The target is ATP synthase F1 subunit epsilon, from unclassified Candidatus Pelagibacterales.

Target sequence: MSDLFNFSVVTPEQTYLDGEASMVVVPGIEGDIGFLANHANIITSLRPGTIVVTSDKDTNSFNVEKGFVKFSENKLLVVAEGIVSE

Starting antibody Fv, numbered sequentially along each chain: VH: QVQLVQSGGGVVQPRRSLRLSCAASGFTFSSKDMHWVRQAPGKGLEWVAVILNDGSLKYYADSVKGRFTVSRDNSKNTLYLQMNSLRAEDTSVYYCAREGPLDPKTKGYTLYLDTWGQGTLVTVSS VL: QPVLTQPPSASGSPGQRVTISCSGSSSNIGAFLVNWYQQLPGTAPKLLIYSNNKRPSGVPDRFSGSKSGTSASLAISGLQSEDEAVYYCAAPDASLITEEVFGGGTKLTVL

The predicted pose of the binder on its target:
Amino acid sequence: MSDLFNFSVVTPEQTYLDGEASMVVVPGIEGDIGFLANHANIITSLRPGTIVVTSDKDTNSFNVEKGFVKFSENKLLVVAEGIVSE
Amino acid sequence: QVQLVQSGGGVVQPRRSLRLSCAASGFTFSSKDMHWVRQAPGKGLEWVAVILNDGSLKYYADSVKGRFTVSRDNSKNTLYLQMNSLRAEDTSVYYCAREGPLDPKTKGYTLYLDTWGQGTLVTVSS
Amino acid sequence: QPVLTQPPSASGSPGQRVTISCSGSSSNIGAFLVNWYQQLPGTAPKLLIYSNNKRPSGVPDRFSGSKSGTSASLAISGLQSEDEAVYYCAAPDASLITEEVFGGGTKLTVL
């Protein structure tokens, strides 16, 4: 069993996704970043790419355009300029 | 109790420098991101800067970028704001503030300042 | 920079209910939870409401907050003379994620 943390994905118009996860991998500007519960505080930019969310047994993914991530207080915020369906 | 006690303000001439201090007590200072917010006389609140809990990253408002430096000494539980090349428009009460926690069960995201120092007046005057 | 809009003033008599509005955009209030600060005369701001509608310890339940779309509202019921203060709404903005953007403040006068 993995510890969980909350995450939110927002665009300028709306909240796209809220949930809990055991792992989230994001396409950071300086390389992929894997977030687990209680990750160190960080703010960094995203390049266009795939976000992978692991929750319990399930893995989901979606594509984002450029954006930011912030991890703080055991919660991950992803701000994406847009979500790319495919 | 959680406290932020500020010092270091005063009256200075334009283009001079001043350093503000903010002493923290009653919480684990090294676990919290810290902010500076200012308020010009008779005006509203303006965010100035943030420094992450370990001091690794710092961000500034455009109005102060390149002139102000935020820093922290976690061994002394103290937050600092170094203000260089001061201008008349920097005249304000300066507040240090602590970023509050995010409840994991709350749906959505925010950033809020749950504890504020008492404020330090900086007057930049010829 | 995104600007949250508040009426510059509001007033009410003791015991009445007053509301203070806060208007923003999809990039701030529309995307994020809203916070409110109270600034009593001559003092530092104090957190009053966070995450749209949550009260920190010590804030009476006659203060309440709500959000709808790109607008937020602070309601004060049972108005008291000590409620005379300036009230600021605030939220993150998607373009300025490291900071809060603030409203211009609403000066509440208790008549």

Every structure and every effect on binding described here was predicted by computation, and none was measured.

## Round 1: VH L111G

With VH L111G, the modelled interface deteriorated sharply. VH L111, in CDR-H3, had only grazed target K70, yet the glycine variant could not be placed reliably on the target. So marginal a contact hardly explains the loss. Glycine removes the side chain and loosens the backbone, so the leucine may have been supporting the shape of the loop. The starting design remained the running best.

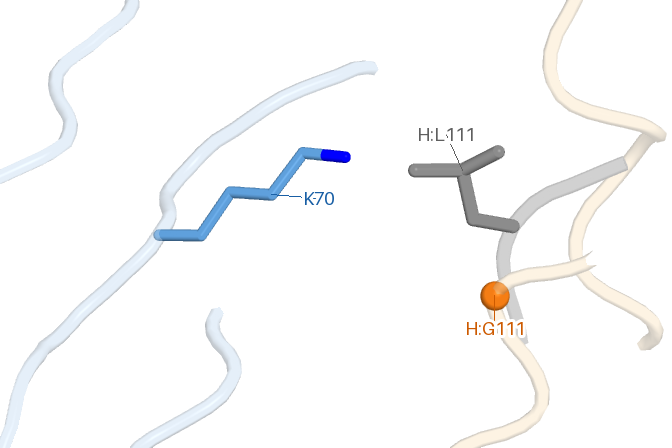
VH L111G beside target K70, with the old side chain in gray, the new one in orange and the target in blue. In every panel, a dashed line is a polar contact in that particular model; the discussion ignores those that don't recur across predictions.

## Round 2: VL T98N

The swap VL T98N was expected to reduce affinity. In CDR-L3, the threonine had rested against target I43, and with asparagine the binding arrangement became uncertain. Both side chains are polar, but threonine has a methyl group to offer an isoleucine, which probably suited this spot better than an amide. The swap was dropped.

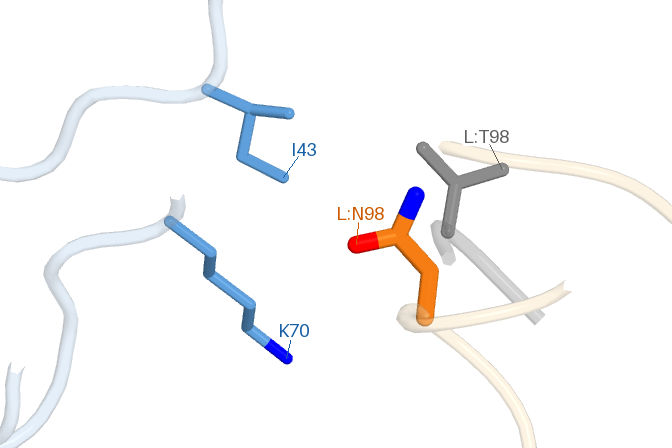
VL T98N with target I43 and K70.

## Round 3: VH L52Y and VL S26V/S27I

Combining VH L52Y with VL S26V/S27I made the modelled interface deteriorate badly. VH L52, in CDR-H2, had lain against target I42 and I43. In CDR-L1, VL S26 had hydrogen-bonded to the backbone of target P12 and touched E13, while VL S27 had made a backbone-to-backbone bond with P12.

No dependable model of the new complex emerged. Tyrosine may have crowded the isoleucines, valine lacks serine's hydroxyl, and a branched isoleucine could have distorted CDR-L1. The blame could not be divided, and none of the three was kept.

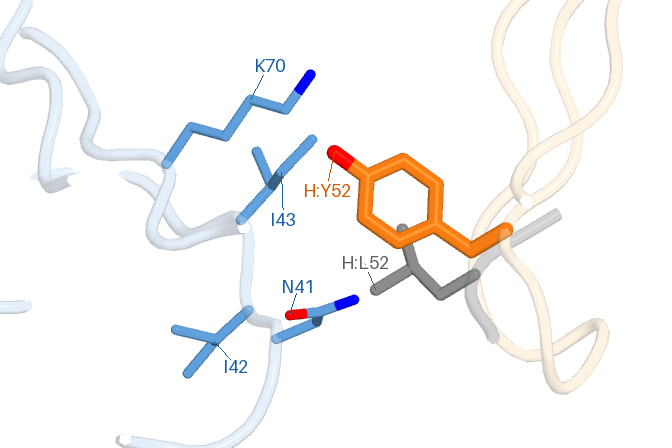
VH L52Y with target N41, I42, I43 and K70.

## Round 4: VH P101F

Predicted affinity fell with VH P101F. This CDR-H3 proline had made only glancing contact with target E73, and the variant's position on the target was unclear. Proline restricts the backbone, so trading it for a large, more mobile aromatic residue may have disturbed the loop. The running best was unchanged.

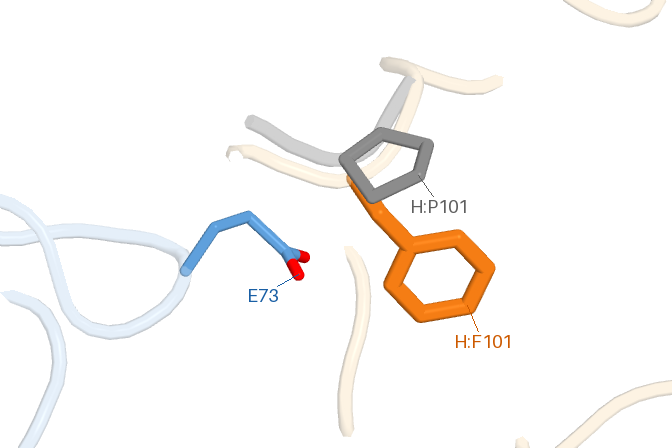
VH P101F near target E73, with the variant laid onto the earlier design's pose.

## Round 5: VH N53Y

The modelled interface deteriorated when VH N53Y was introduced. The CDR-H2 asparagine had sat against target N41, one small polar side chain next to another. The tyrosine variant gave no trustworthy arrangement, perhaps because its ring was too bulky for that meeting with a target loop. Asparagine stayed.

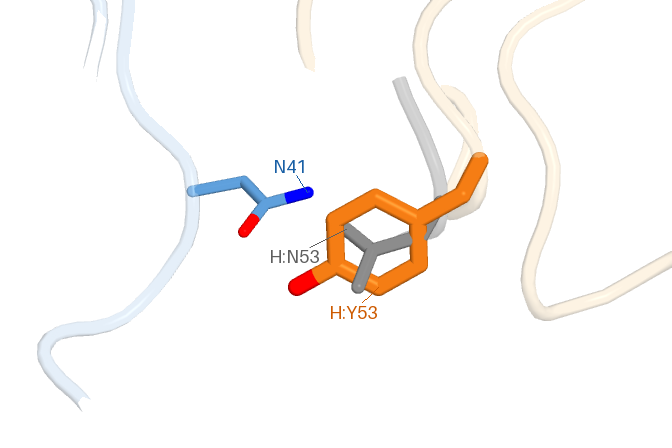
VH N53Y next to target N41.

## Round 6: VH P101N/Y109L and VL F32W

Together, VH P101N/Y109L and VL F32W were expected to reduce affinity greatly. VH P101 had been at the fringe of target E73, but the other two residues were well engaged. VH Y109, in CDR-H3, had hydrogen-bonded to target K70 and leaned on L77, and VL F32, in CDR-L1, had covered target V10 and L77.

The variant could not be positioned with any certainty. Changing both aromatic residues around target L77 while also removing a proline offered several ways to spoil the fit, and this round could not separate them. All three swaps were discarded.

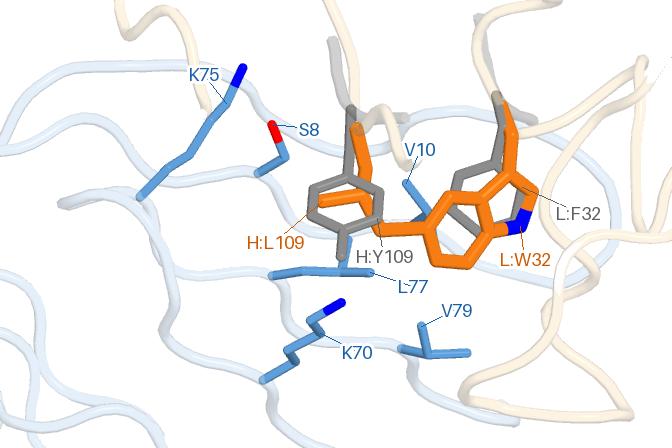
VH Y109L and VL F32W near target V10, K70 and L77, with the variant laid onto the earlier design's pose.

## Round 7: VH L52W

On its own, VH L52W caused a large deterioration of the modelled interface. The leucine's fit against target I42 and I43 gave way to a complex with no reliable geometry. Tryptophan is also hydrophobic, so size and shape were the likelier problem. That reading agrees with round 3, where an aromatic ring at this position was part of another large loss. Leucine was retained.

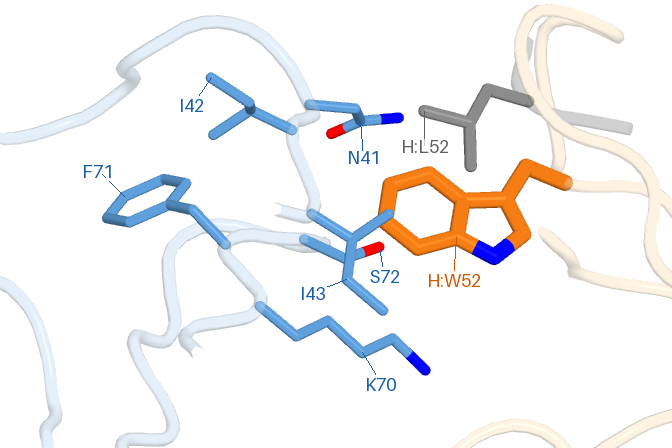
VH L52W with nearby target residues, including N41, I42 and I43.

## Round 8: VH Y109V

VH Y109V was expected to reduce affinity substantially. Tyrosine had reached both target K70 and L77, whereas the valine variant had no convincing placement. Valine is short and branches close to the backbone, so it probably could not fill the space that the ring had occupied. The starting design was still the running best.

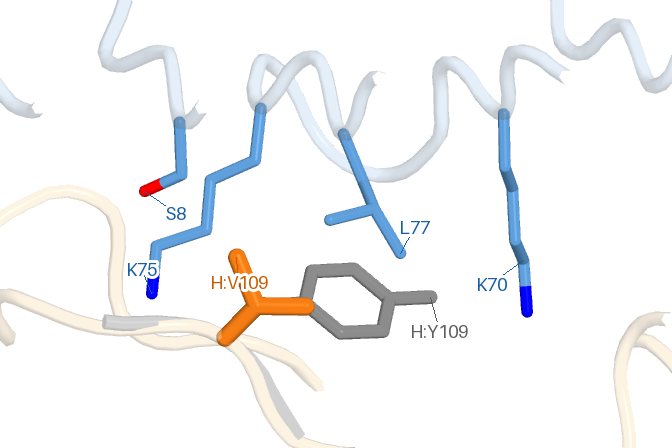
VH Y109V with target S8, K70, K75 and L77.

## Round 9: VH K105N/Y109H and VL I97G

Under VH K105N/Y109H and VL I97G, the modelled interface deteriorated severely. VH K105, in CDR-H3, had merely brushed target N6, while VH Y109 had engaged K70 and L77. VL I97, in CDR-L3, had nestled against a hydrophobic patch formed by target F68, L77 and V79.

The new contacts could not be established. Glycine leaves nothing to cover that patch, and histidine is smaller and more polar than tyrosine, so either could have contributed. The set was not carried forward.

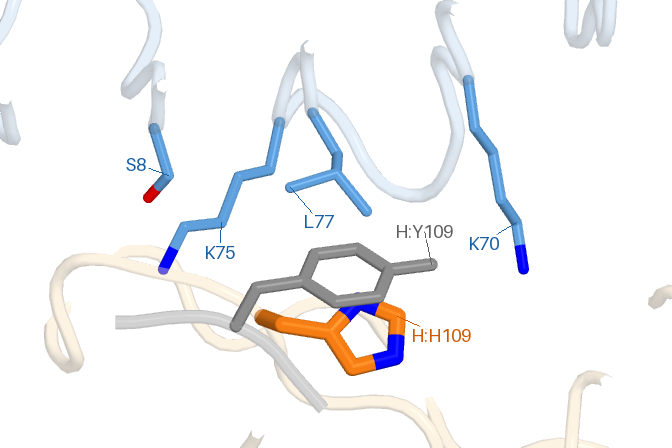
VH Y109H near target S8, K70, K75 and L77, with the variant laid onto the earlier design's pose.

## Round 10: VH T106E

VH T106E left predicted affinity essentially unchanged. The CDR-H3 threonine had hydrogen-bonded to target K75 through the backbone. Glutamate kept that bond and added another backbone bond to target N6, while VL I97 lost touch with target L77.

Bonds made through the backbone can survive a change of side chain, which may explain the tolerance. The new negative charge formed no salt bridge with the nearby lysine, and the running best kept its threonine.

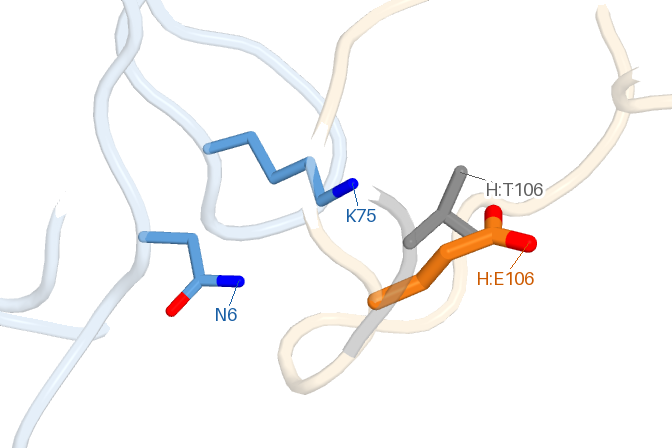
VH T106E with target N6 and K75.

## Round 11: VL P92L

The modelled interface improved with VL P92L. Neither proline nor leucine at this CDR-L3 position made a lasting contact with the target, and the only change elsewhere was that VH Y109 lost its hydrogen bond to target K70.

The contacts therefore do not explain the gain. Leucine may have let the loop settle differently or fitted better within the antibody. The result also suggested that the tyrosine's hydrogen bond was dispensable. This variant became the running best.

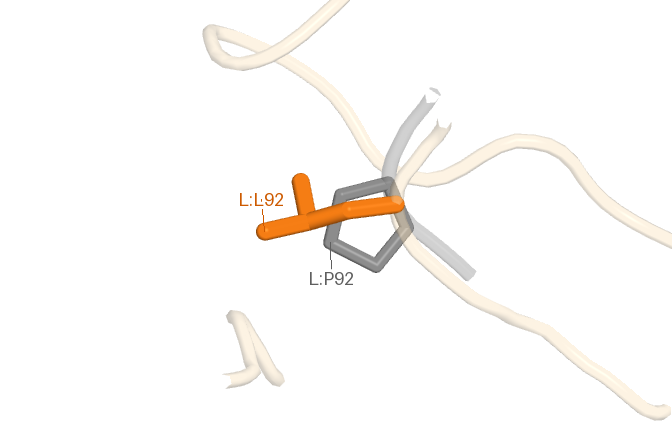
VL P92L, with no target residue close enough to be drawn.

## Round 12: VH P104T and VL A94V/I97T

The combination of VH P104T and VL A94V/I97T was expected to reduce affinity. In CDR-H3, VH T104 still touched target N6 but lacked the backbone hydrogen bond that the proline had made. In CDR-L3, VL V94 pressed against target P12 and V79, which alanine had scarcely reached. VL T97 kept contact with target F68 and L77 but lost V79.

The effects spread further. VH K32 lost its salt bridge to target E73, and VH D33 lost its hydrogen bond to target N41. VH N53 switched from resting against N41 to hydrogen-bonding with it, and VH L57 gained contact with target I42. The lost polar links and a less hydrophobic residue at VL 97 may have outweighed the gains, though no swap was isolated. The round 11 design remained the running best.

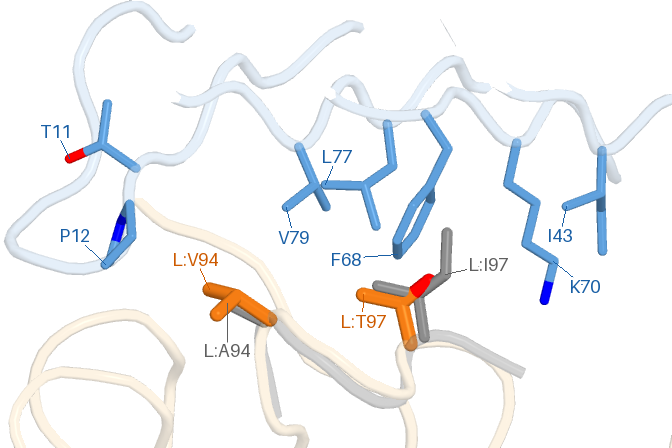
VL A94V/I97T with nearby target residues, including P12, F68, L77 and V79.

## Round 13: VL A31V

With VL A31V, the modelled interface improved markedly. In the running best, this CDR-L1 alanine had made a backbone hydrogen bond to target T15. Valine gave up that bond and instead fitted against target V10 and Q14, while VL A94 gained contact with target P12.

Two extra methyl groups probably filled space against the target's valine and the nonpolar part of its glutamine. Here a snugger fit seemed to be worth more than a hydrogen bond. The swap joined VL P92L in the new running best.

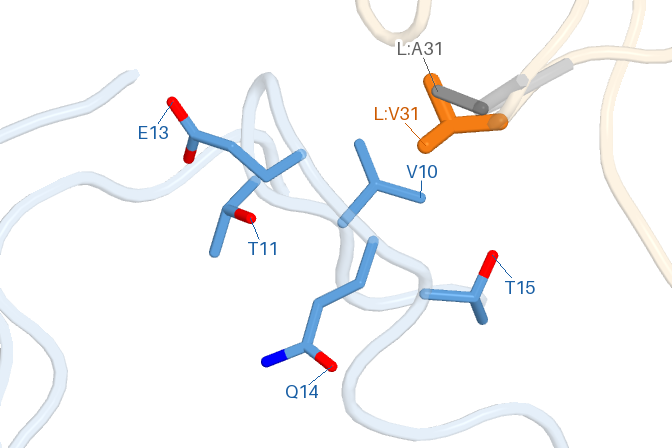
VL A31V beside the target stretch that includes V10, Q14 and T15.

## Round 14: VH L102Q

Affinity was predicted to drop with VH L102Q. The CDR-H3 leucine had lain against target E73 and K75. Glutamine preserved both contacts and added a backbone hydrogen bond to E73. Elsewhere, VH Y109 gained contact with target K70 and S72, but VH G108 lost a backbone bond to target D18.

Although E73 and K75 have charged tips, their stems are hydrocarbon, and leucine may have covered those better than a polar amide could. The swap was set aside.

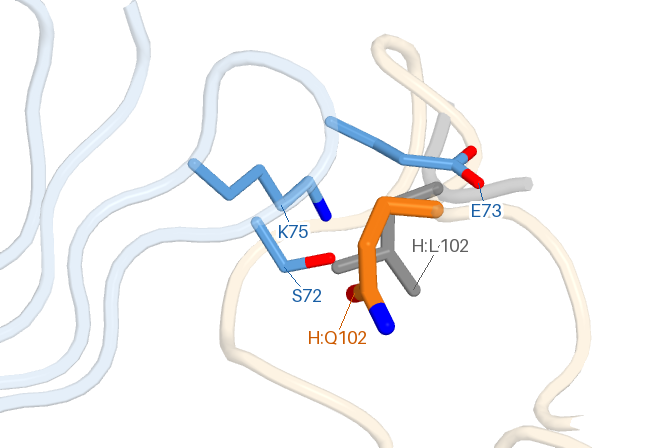
VH L102Q with target S72, E73 and K75.

## Round 15: VH Y109F and VL S27G/A94V

Adding VH Y109F and VL S27G/A94V was expected to enhance affinity. VH Y109 had by then been resting on target K75 and L77, and phenylalanine extended that contact to K70 and L76. VL G27 kept the backbone-to-backbone bond with target P12, although it lost serine's additional contact with that proline. VL V94 reached target V79 as well as P12, and VL I97 gained contact with target I43.

No single swap can take the credit, and VL A94V had also been part of the loss in round 12. Still, valine, leucine and histidine at VH 109 had all appeared in much poorer designs, so a six-membered ring probably mattered more there than a hydroxyl. All three swaps entered the running best.

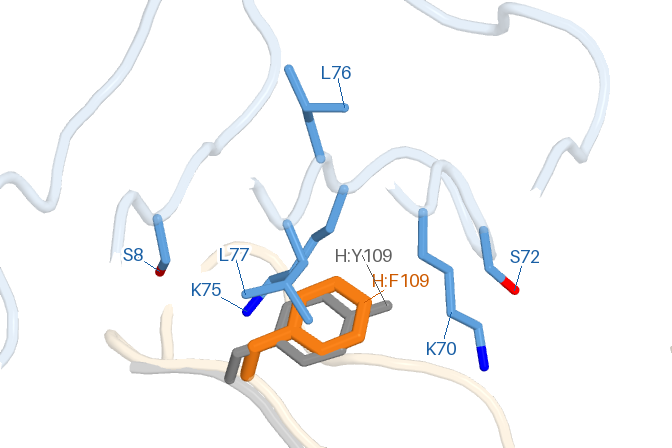
VH Y109F with nearby target residues, including K70, K75, L76 and L77.

## Round 16: VH L102Q

In the updated running best, VH L102Q made the modelled interface deteriorate. Glutamine touched target E73 and K75 just as leucine had, this time without an extra hydrogen bond, so the contacts alone do not account for the loss. The same result in two backgrounds supported the idea that this position prefers a nonpolar side chain. Leucine stayed in place.

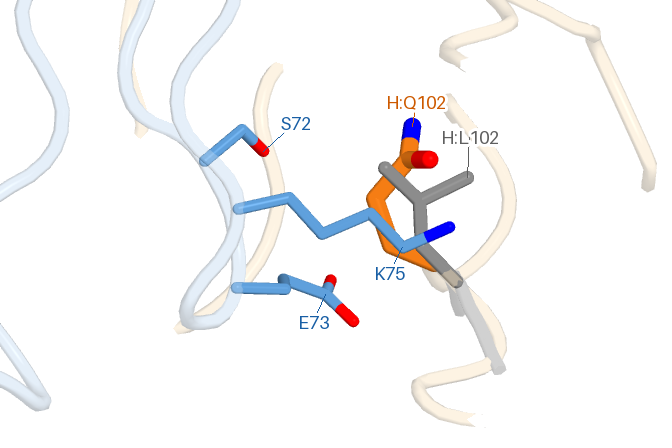
VH L102Q alongside target S72, E73 and K75.

## What this target wants

The best design overall came from round 15 and carried VH Y109F and VL S27G/A31V/P92L/A94V. Its complex was modelled with confidence, and its predicted interface was greatly improved over the starting one.

Final sequence: VH: QVQLVQSGGGVVQPRRSLRLSCAASGFTFSSKDMHWVRQAPGKGLEWVAVILNDGSLKYYADSVKGRFTVSRDNSKNTLYLQMNSLRAEDTSVYYCAREGPLDPKTKGFTLYLDTWGQGTLVTVSS VL: QPVLTQPPSASGSPGQRVTISCSGSSGNIGVFLVNWYQQLPGTAPKLLIYSNNKRPSGVPDRFSGSKSGTSASLAISGLQSEDEAVYYCAALDVSLITEEVFGGGTKLTVL

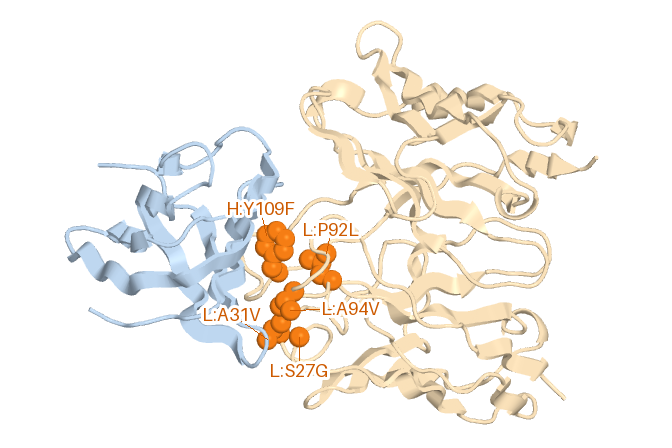
The whole final complex, with the target in pale blue, the binder in pale orange and the side chains that differ from the start as orange spheres.

The predictions favor well-fitted nonpolar side chains over the target's strands. Valine at VL 31, against target V10 and Q14, gave the clearest gain from a single swap. The final design also placed VL F32 on target V10 and L77, VL V94 on P12 and V79, and VL I97 on I43 and F68. VH 109 appears to need a phenylalanine or tyrosine ring near target K70, K75 and L77. Leucine is favored at VH 52 against target I42 and I43, at VH 102 against E73 and K75, and at VL 92, which has no steady target contact. Threonine at VL 98 suits target I43 better than asparagine does.

Polar links completed the modelled interface, though their individual worth was not tested. VH K32 and VH E99 formed salt bridges with target E73 and K70, respectively. VH D33 hydrogen-bonded to target N41, and VH Y59 to the backbone of I43. The CDR-H3 backbone bonded to target N6, D18 and K75, while VL S26 and G27 held the backbone of target P12.

The predictions argue against bulky rings at VH 52, 53 and 101, valine at VH 109, glutamine at VH 102 and glycine at VH 111. They also favor caution with residues that hardly touch the target, since changes there moved the outcome in both directions.